Designing a small binder for KdsC

A protein surface that mixes greasy side chains, charged ones and exposed backbone poses a chemical problem: a partner must cover the nonpolar parts while replacing the hydrogen bonds that the polar parts make with water. Here that surface belongs to the bacterial 3-deoxy-D-manno-octulosonate 8-phosphate phosphatase KdsC, and the partner is a 64-residue minibinder. All structures and effects on binding come from computed models of the complex, not from experiments.

Target sequence: MNYDIKKIKLVATDADGVLTDGKIFYGENGRQCKNFSVKDGMAFKMLKAAGLKSIIISGKKTGILEKRVSDIDVDFVFENTEDKMKVLKHLCKRYKINMEEVCYMGDDILDIPVLESVGFSVAPRDACEDVKNIVKYVVSKNSGKDAFRECVEIIIKSQGKWKKILEDCLQF

Starting binder: MKDYRIKKPTIYKKDNIFVVTINFPNGKKITIIIDSSDDDEAFDIVFEIIDEIERKLKEFDLKS

Backbone model:
């Protein structure tokens, strides 16, 4: 393996096409609906319990993402962001970490510059083929159907933290 | 004990306008608007403001 998951300190993800299945339901008057995975929501809490930072970087701004963010334990959210690389570099400066300590999960060709720059690049199983060919890991689950949760579990388990996370998140 | 760290800072950018929403442990929030044509400067200002707010919250907790 040419990457070290044990070094990861920050986990960043796109929203659409990772946390959602990338589908948009349009209602009358132009309202939109999106589906999120409950298990992905718990994954943010798991990251916090493991001492890892979590970030959502979205190219769009919608009230739907704002509502979802209110339900989860994410550390930072960046909306309407075209230059995701700049955001990650500023977060690295703030947390005093290197890009090799960053995990990024993305699904489409616009994510490729970021995916090539991070220490652990991950894609959902249903990501486009160009993305899957360049990431370090493709999870077994589809976007919006626990793909992010699987990624988080891999990181936490690789760091030897899974038992502690189960105890902390289940309050036993 | 109350958690004095701010939570879920959200940064939205449109043109030269950065809108920063900062959430406090008591459920209240503030919105800060930064007008800057230099994205690097704007991010530095945002993070400096967040750091200063967290520092001030620690000071108030210690004095109470």

Every swap is made in the binder, and each design is compared with the baseline, the best design so far. The first baseline is the starting binder, which the models cannot place reliably on the target.

Q: What do Asp44Ala and Phe47Leu do in the binder's helix?

A: The modelled interaction gets weaker. One swap removes a negative charge and the other an aromatic ring, but neither design has a dependable position on the target, so contacts cannot explain the difference.

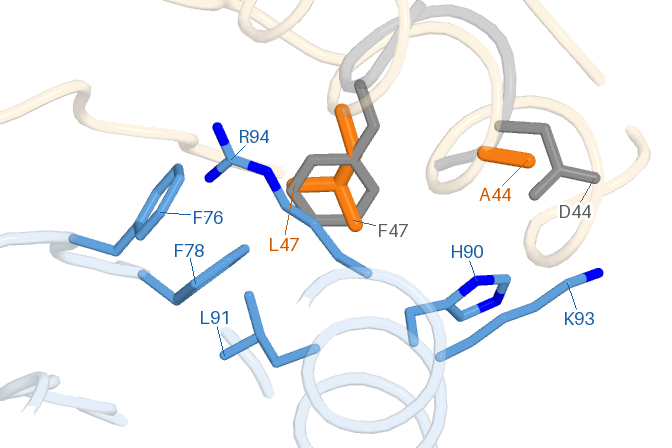
Phe47Leu and Asp44Ala with target Phe76, Phe78, His90, Leu91, Lys93 and Arg94; close-ups show old side chains in gray, new ones in orange and target residues in blue. Dashes in these pictures mark polar contacts in a single prediction; the text follows the consensus of the predictions, so the two can differ.

Q: What about Tyr12Asn in the first strand, with Asp44Val in the helix?

A: Predicted affinity is about the same. A ring gives way to a small amide and an acid to a nonpolar branch, yet the placement remains uncertain. The baseline stays.

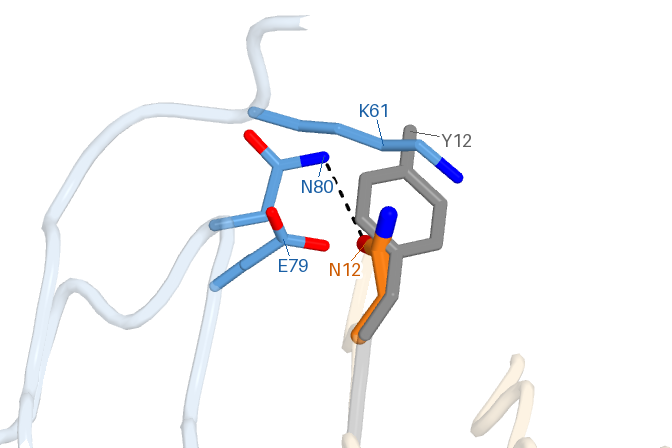
Tyr12Asn with target Lys61, Glu79 and Asn80.

Q: How does Thr10Tyr fare alongside Phe47Ser?

A: This design is predicted to bind more weakly. The first strand gains a ring while the helix loses one, and there are no trustworthy contacts to show which matters.

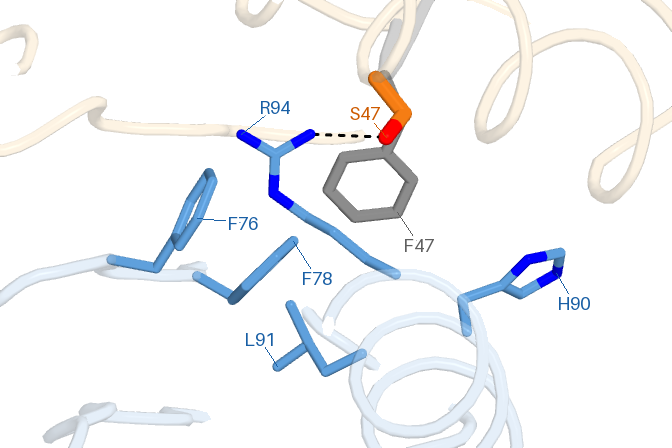
Phe47Ser with target Phe76, Phe78, His90, Leu91 and Arg94.

Q: What follows from Val19Ile in the second strand, plus Phe47Met?

A: Predicted affinity decreases. Both positions stay nonpolar, though methionine is flexible and lacks phenylalanine's flat face. With the complex still ill-defined, the cause is unclear.

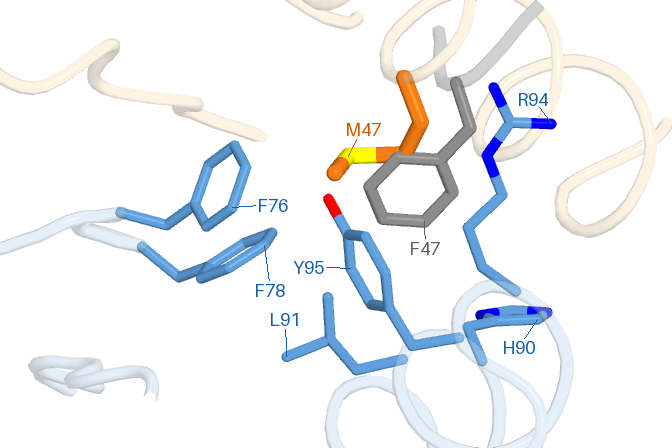
Phe47Met with target Phe76, Phe78, His90, Leu91, Arg94 and Tyr95.

Q: And Thr10Val with Phe43Arg?

A: The pair is predicted to be damaging. Valine replaces a strand hydroxyl with a methyl group, and arginine puts a positive charge in place of a helix ring. Again, no reliable arrangement emerges to explain the result.

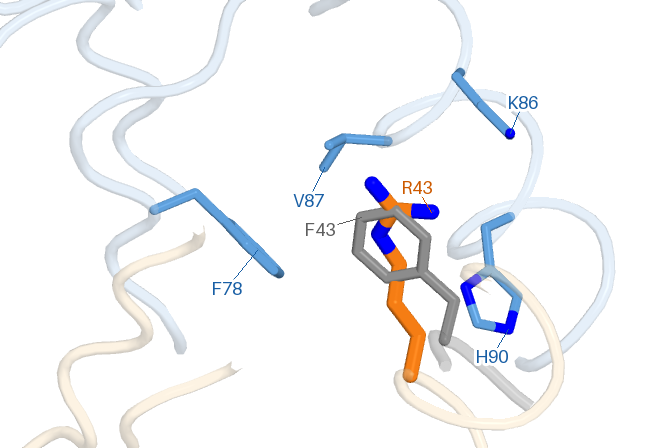
Phe43Arg with target Phe78, Lys86, Val87 and His90.

Q: What happens when the first strand takes Ile11Tyr and Lys14Arg?

A: The modelled interaction weakens. Position 14 keeps its charge while position 11 becomes larger and more polar, but the binder's location is too uncertain to blame either.

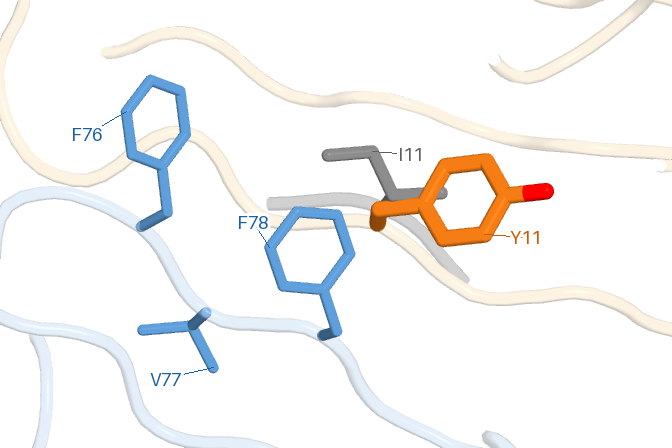
Ile11Tyr with target Phe76, Val77 and Phe78.

Q: What do Tyr12Gln and Lys13Val do in that strand?

A: Predicted affinity barely changes. Contacts can now be made out: Gln12 lies against target Lys61, Glu79 and Asn80, and Val13 against target Phe78. They bring no clear advantage, so the starting binder remains the baseline.

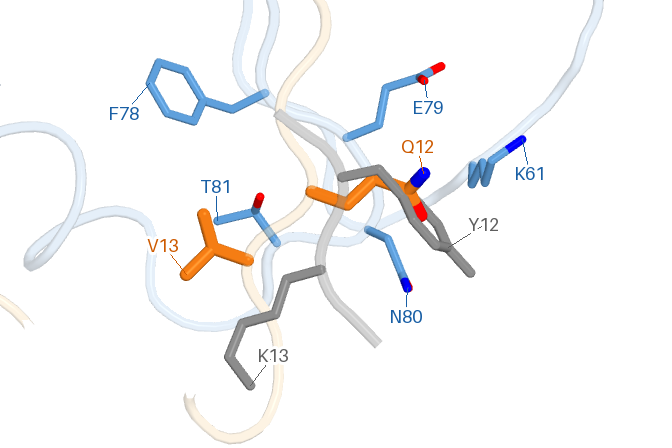
Tyr12Gln and Lys13Val with target Lys61, Phe78, Glu79, Asn80 and Thr81.

Q: How about Thr10Ile with Lys14Glu?

A: The modelled interface improves, and this becomes the baseline. The binder now has a defined position, with Ile10 against target Val77 and Glu79, while Glu14 only grazes target Asn80. Isoleucine suits a strand and offers a nonpolar partner for the valine, a plausible reason for the gain, although the charge reversal may also contribute.

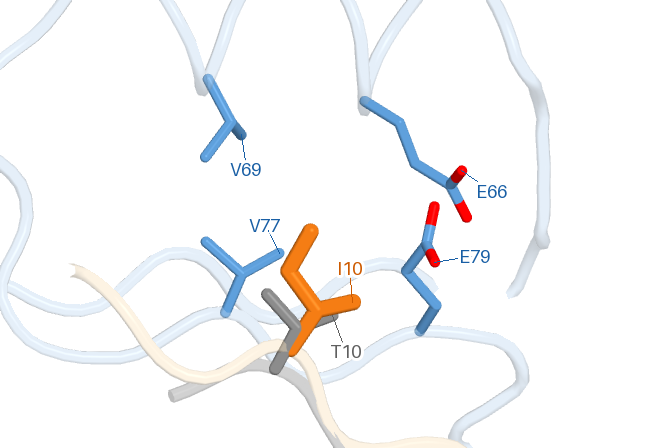
Thr10Ile with target Glu66, Val69, Val77 and Glu79.

Q: On this baseline, what do Phe47Met and Asp51Ala do?

A: Predicted affinity falls. In the baseline, Phe47 nestles among target Phe76, Phe78, His90, Leu91 and Arg94, and Asp51 forms a salt bridge with that arginine. After the swaps the placement becomes unreliable, and either loss could be responsible.

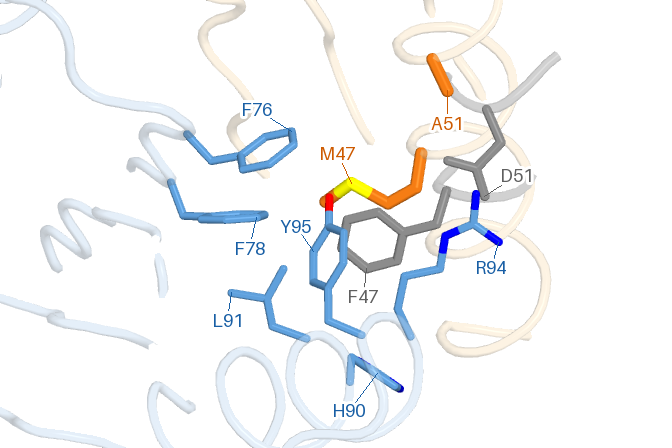
Phe47Met and Asp51Ala with target Phe76, Phe78, His90, Leu91, Arg94 and Tyr95.

Q: What is the effect of Asp40Trp with Phe47Leu?

A: The design is predicted to bind more weakly. Asp40, in the helix, hydrogen-bonds to target His90 in the baseline; tryptophan is much bulkier and has no carboxylate. Leucine may also fill the aromatic surroundings of position 47 less well. The variant has no settled position in which to check either idea.

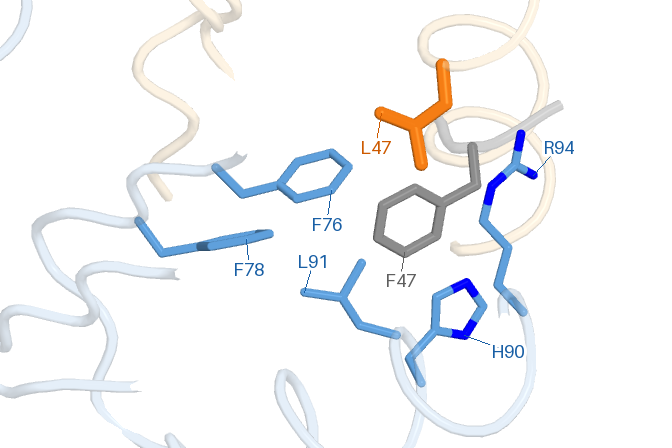
Phe47Leu with target Phe76, Phe78, His90, Leu91 and Arg94.

Q: What comes of Ile11Lys in the strand and Glu54Asn in the helix?

A: The modelled interface deteriorates sharply. Baseline Ile11 rests on target Phe76 and Phe78, and its backbone hydrogen-bonds to target Val77 and Glu79, pairing the two chains as in a sheet. Glu54 only brushes target Arg94. The variant cannot be placed reliably, and a charge introduced against those rings is the likelier cause.

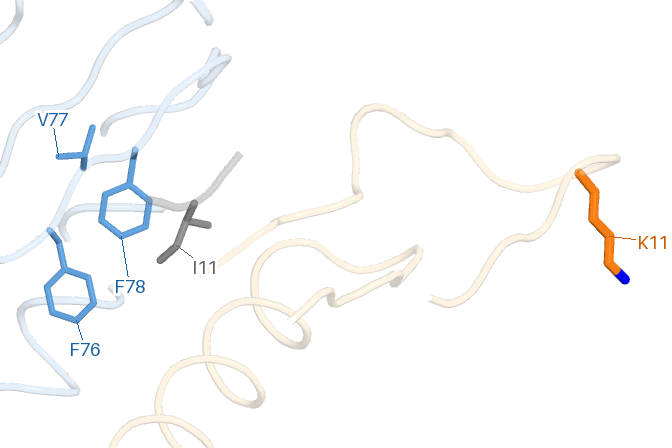
Ile11Lys, with the variant laid onto the earlier design's pose, beside target Phe76, Val77 and Phe78.

Q: How do Ile11Val and Phe47Met fare together?

A: The modelled interaction gets weaker, and the binder again loses its defined position. Both original side chains touch target Phe76 and Phe78, so trimming one and removing the other's ring may leave that patch poorly covered.

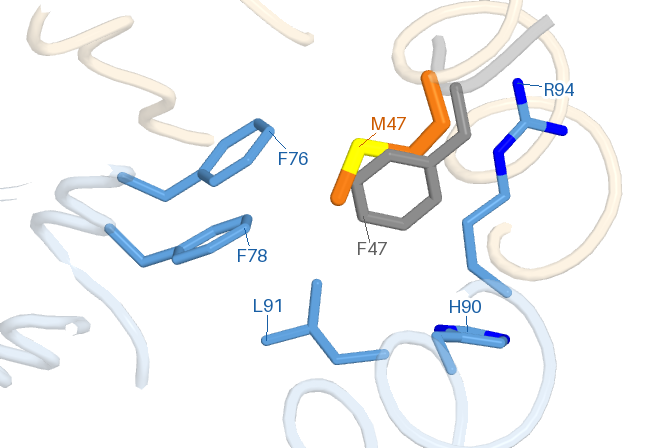
Phe47Met with target Phe76, Phe78, His90, Leu91 and Arg94.

Q: What if Ile11Val comes with Pro9Val, also in the first strand?

A: Predicted affinity increases greatly, and both swaps enter the baseline. Like the proline, Val9 touches target Phe76 and makes a backbone hydrogen bond with target Val77, but it adds backbone bonding to target Asp75. Proline lacks a backbone NH, so replacing it plausibly lets the strands pair further, though neither swap is tested alone.

Val11 gives up target Phe76 but keeps Phe78 and its backbone bonds. Binder Lys13 now pairs with the backbone of target Glu79, and binder Ile10 trades that glutamate for target Val69. The salt bridge from binder Asp39 to target Lys86 is lost.

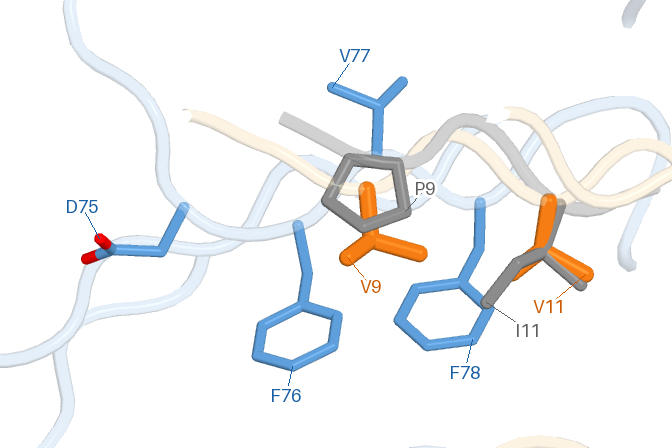
Ile11Val and Pro9Val with target Asp75, Phe76, Val77 and Phe78.

Q: What about Val9Thr with Phe43Leu?

A: These are predicted to be tolerated, with no clear gain, so the baseline stays. Threonine, branched like valine, keeps the same backbone bonds and the contact with target Phe76. Leu43 still meets target Lys86 and His90 but no longer reaches Phe78 and Val87, at little apparent cost.

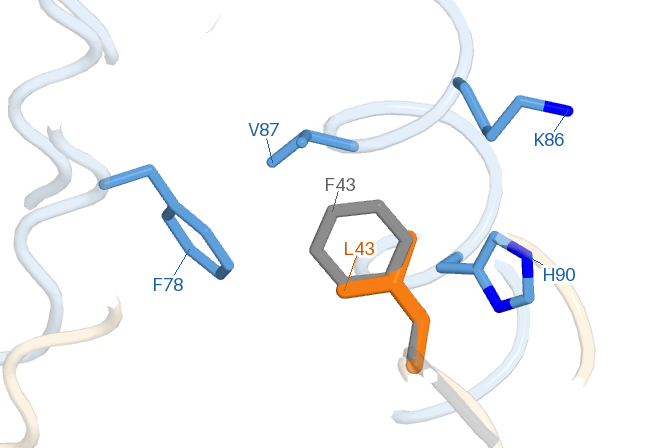
Phe43Leu with target Phe78, Lys86, Val87 and His90.

Q: What do Phe43Tyr and Asp51Ala do?

A: This design is predicted to bind more tightly and becomes the baseline. Tyr43 keeps the ring's contacts with target Phe78, Lys86, Val87 and His90. Ala51 rests against target Arg94 in place of the salt bridge, and binder Glu54 gains a hydrogen bond to target Tyr95. Alanine favors helices and tyrosine may suit a partly polar rim, but the credit cannot be divided.

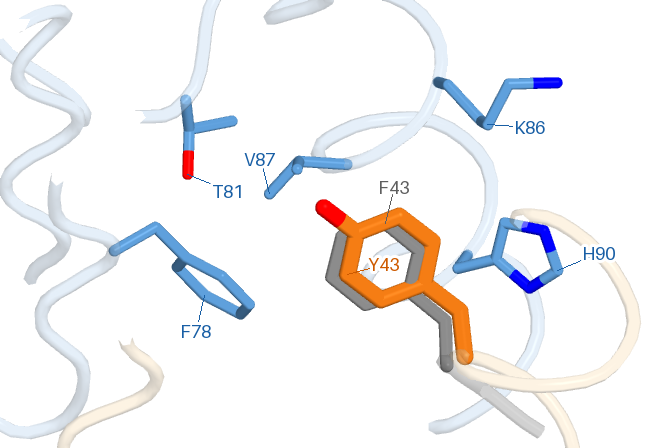
Phe43Tyr with target Phe78, Thr81, Lys86, Val87 and His90.

Q: How does the binder respond to Val9Ile and Tyr43Ser?

A: Predicted affinity drops steeply. Ile9 preserves valine's contacts, whereas Ser43 loses target Phe78 and Val87 and scarcely reaches Lys86 and His90. Binder Asp40 also loses its hydrogen bond to target His90, and binder Lys13 its backbone bond to target Glu79. Since leucine appears tolerated at 43, the likely problem is too little bulk there.

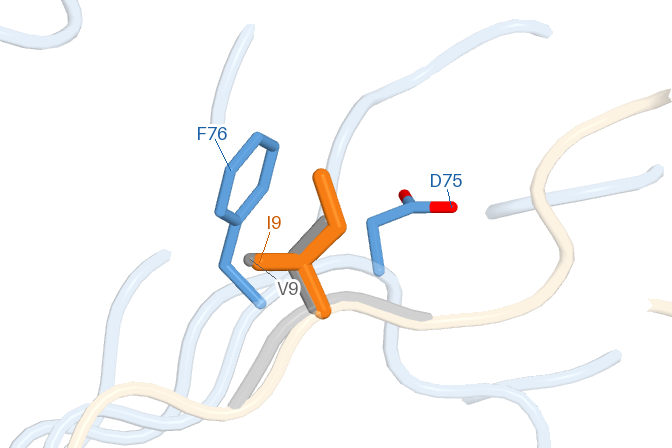
Val9Ile with target Asp75 and Phe76.

Q: And Phe47Tyr with Ala51Leu?

A: The modelled interface deteriorates. Tyr47 gains a hydrogen bond to the backbone of target Val87 but loses target Phe76. Leu51 touches target Tyr95 as well as Arg94, while binder Glu54 loses its salt bridge to that arginine. The hydroxyl may displace the ring, or the leucine may crowd the arginine.

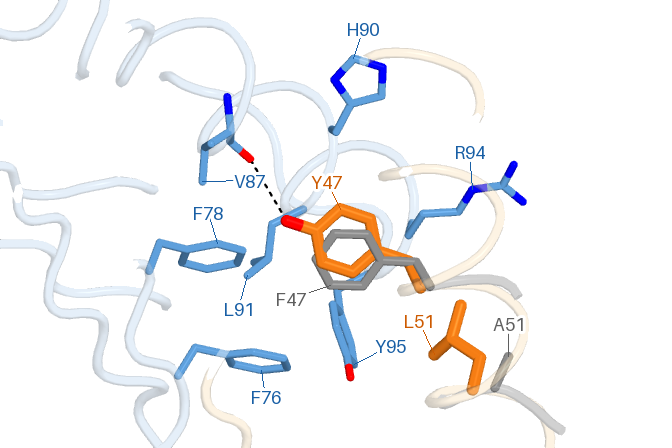
Phe47Tyr and Ala51Leu with target Phe76, Phe78, Val87, His90, Leu91, Arg94 and Tyr95.

Q: What results from Val11Ala and Asp44Leu?

A: Predicted affinity holds roughly steady, and the baseline is kept. Ala11 retains the backbone bonds and still touches target Phe78. Leu44 only skims target His90, giving up aspartate's hydrogen bond to it and the salt bridge to target Lys93. Binder Lys13 also loses its backbone bond to target Glu79. The contacts do not explain why these losses cost so little.

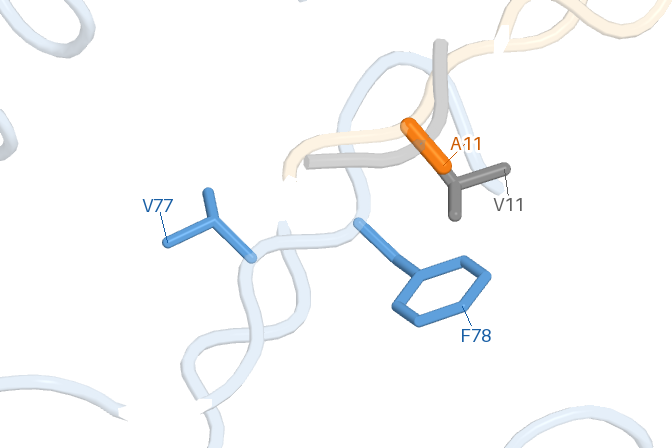
Val11Ala with target Val77 and Phe78.

Q: What do Asp44Pro and Glu48Lys do in the helix?

A: They are predicted to be damaging. Pro44 touches target His90 but lacks aspartate's polar bonds, and position 48 has no consistent target contact before or after. Leucine loses those bonds with little effect, so proline more likely acts by straining the helix. The added positive charge could also be unwelcome on this basic surface.

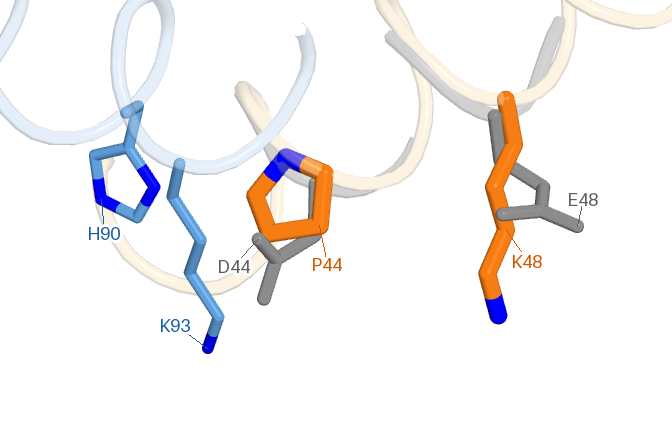
Asp44Pro and Glu48Lys with target His90 and Lys93.

The best design overall carries Pro9Val, Thr10Ile, Ile11Val, Lys14Glu, Phe43Tyr and Asp51Ala. It is predicted to bind much more tightly than the starting binder, with a confidently modelled interface.

Final binder: MKDYRIKKVIVYKEDNIFVVTINFPNGKKITIIIDSSDDDEAYDIVFEIIAEIERKLKEFDLKS

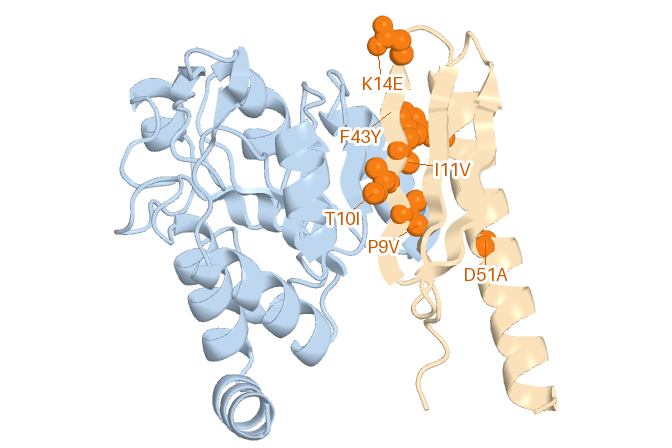
The whole final complex, with the target pale blue, the binder pale orange and side chains that differ from the start as orange spheres.

The predictions favor a binder strand, residues 9 to 13, that pairs with the target backbone at Asp75, Val77 and Glu79. Position 9 does well with a branched residue such as valine or threonine, position 10 with isoleucine against target Val69 and Val77, and position 11 with a small nonpolar side chain over target Phe78. Binder Lys8 and Tyr12 add contacts at either end.

On the binder's helix, they favor phenylalanine at 47, among target Phe76, Phe78, His90, Leu91 and Arg94, and a substantial side chain at 43, with tyrosine in the best design. Alanine suffices at 51. Binder Asp40, Asp44 and Glu54 meet target Lys86, Lys93 and Arg94 respectively, though Asp44 appears dispensable.

The models argue against proline at binder positions 9 or 44, lysine at 11, serine at 43 and replacing Phe47. Because every swap comes with a partner, each of these preferences remains an inference.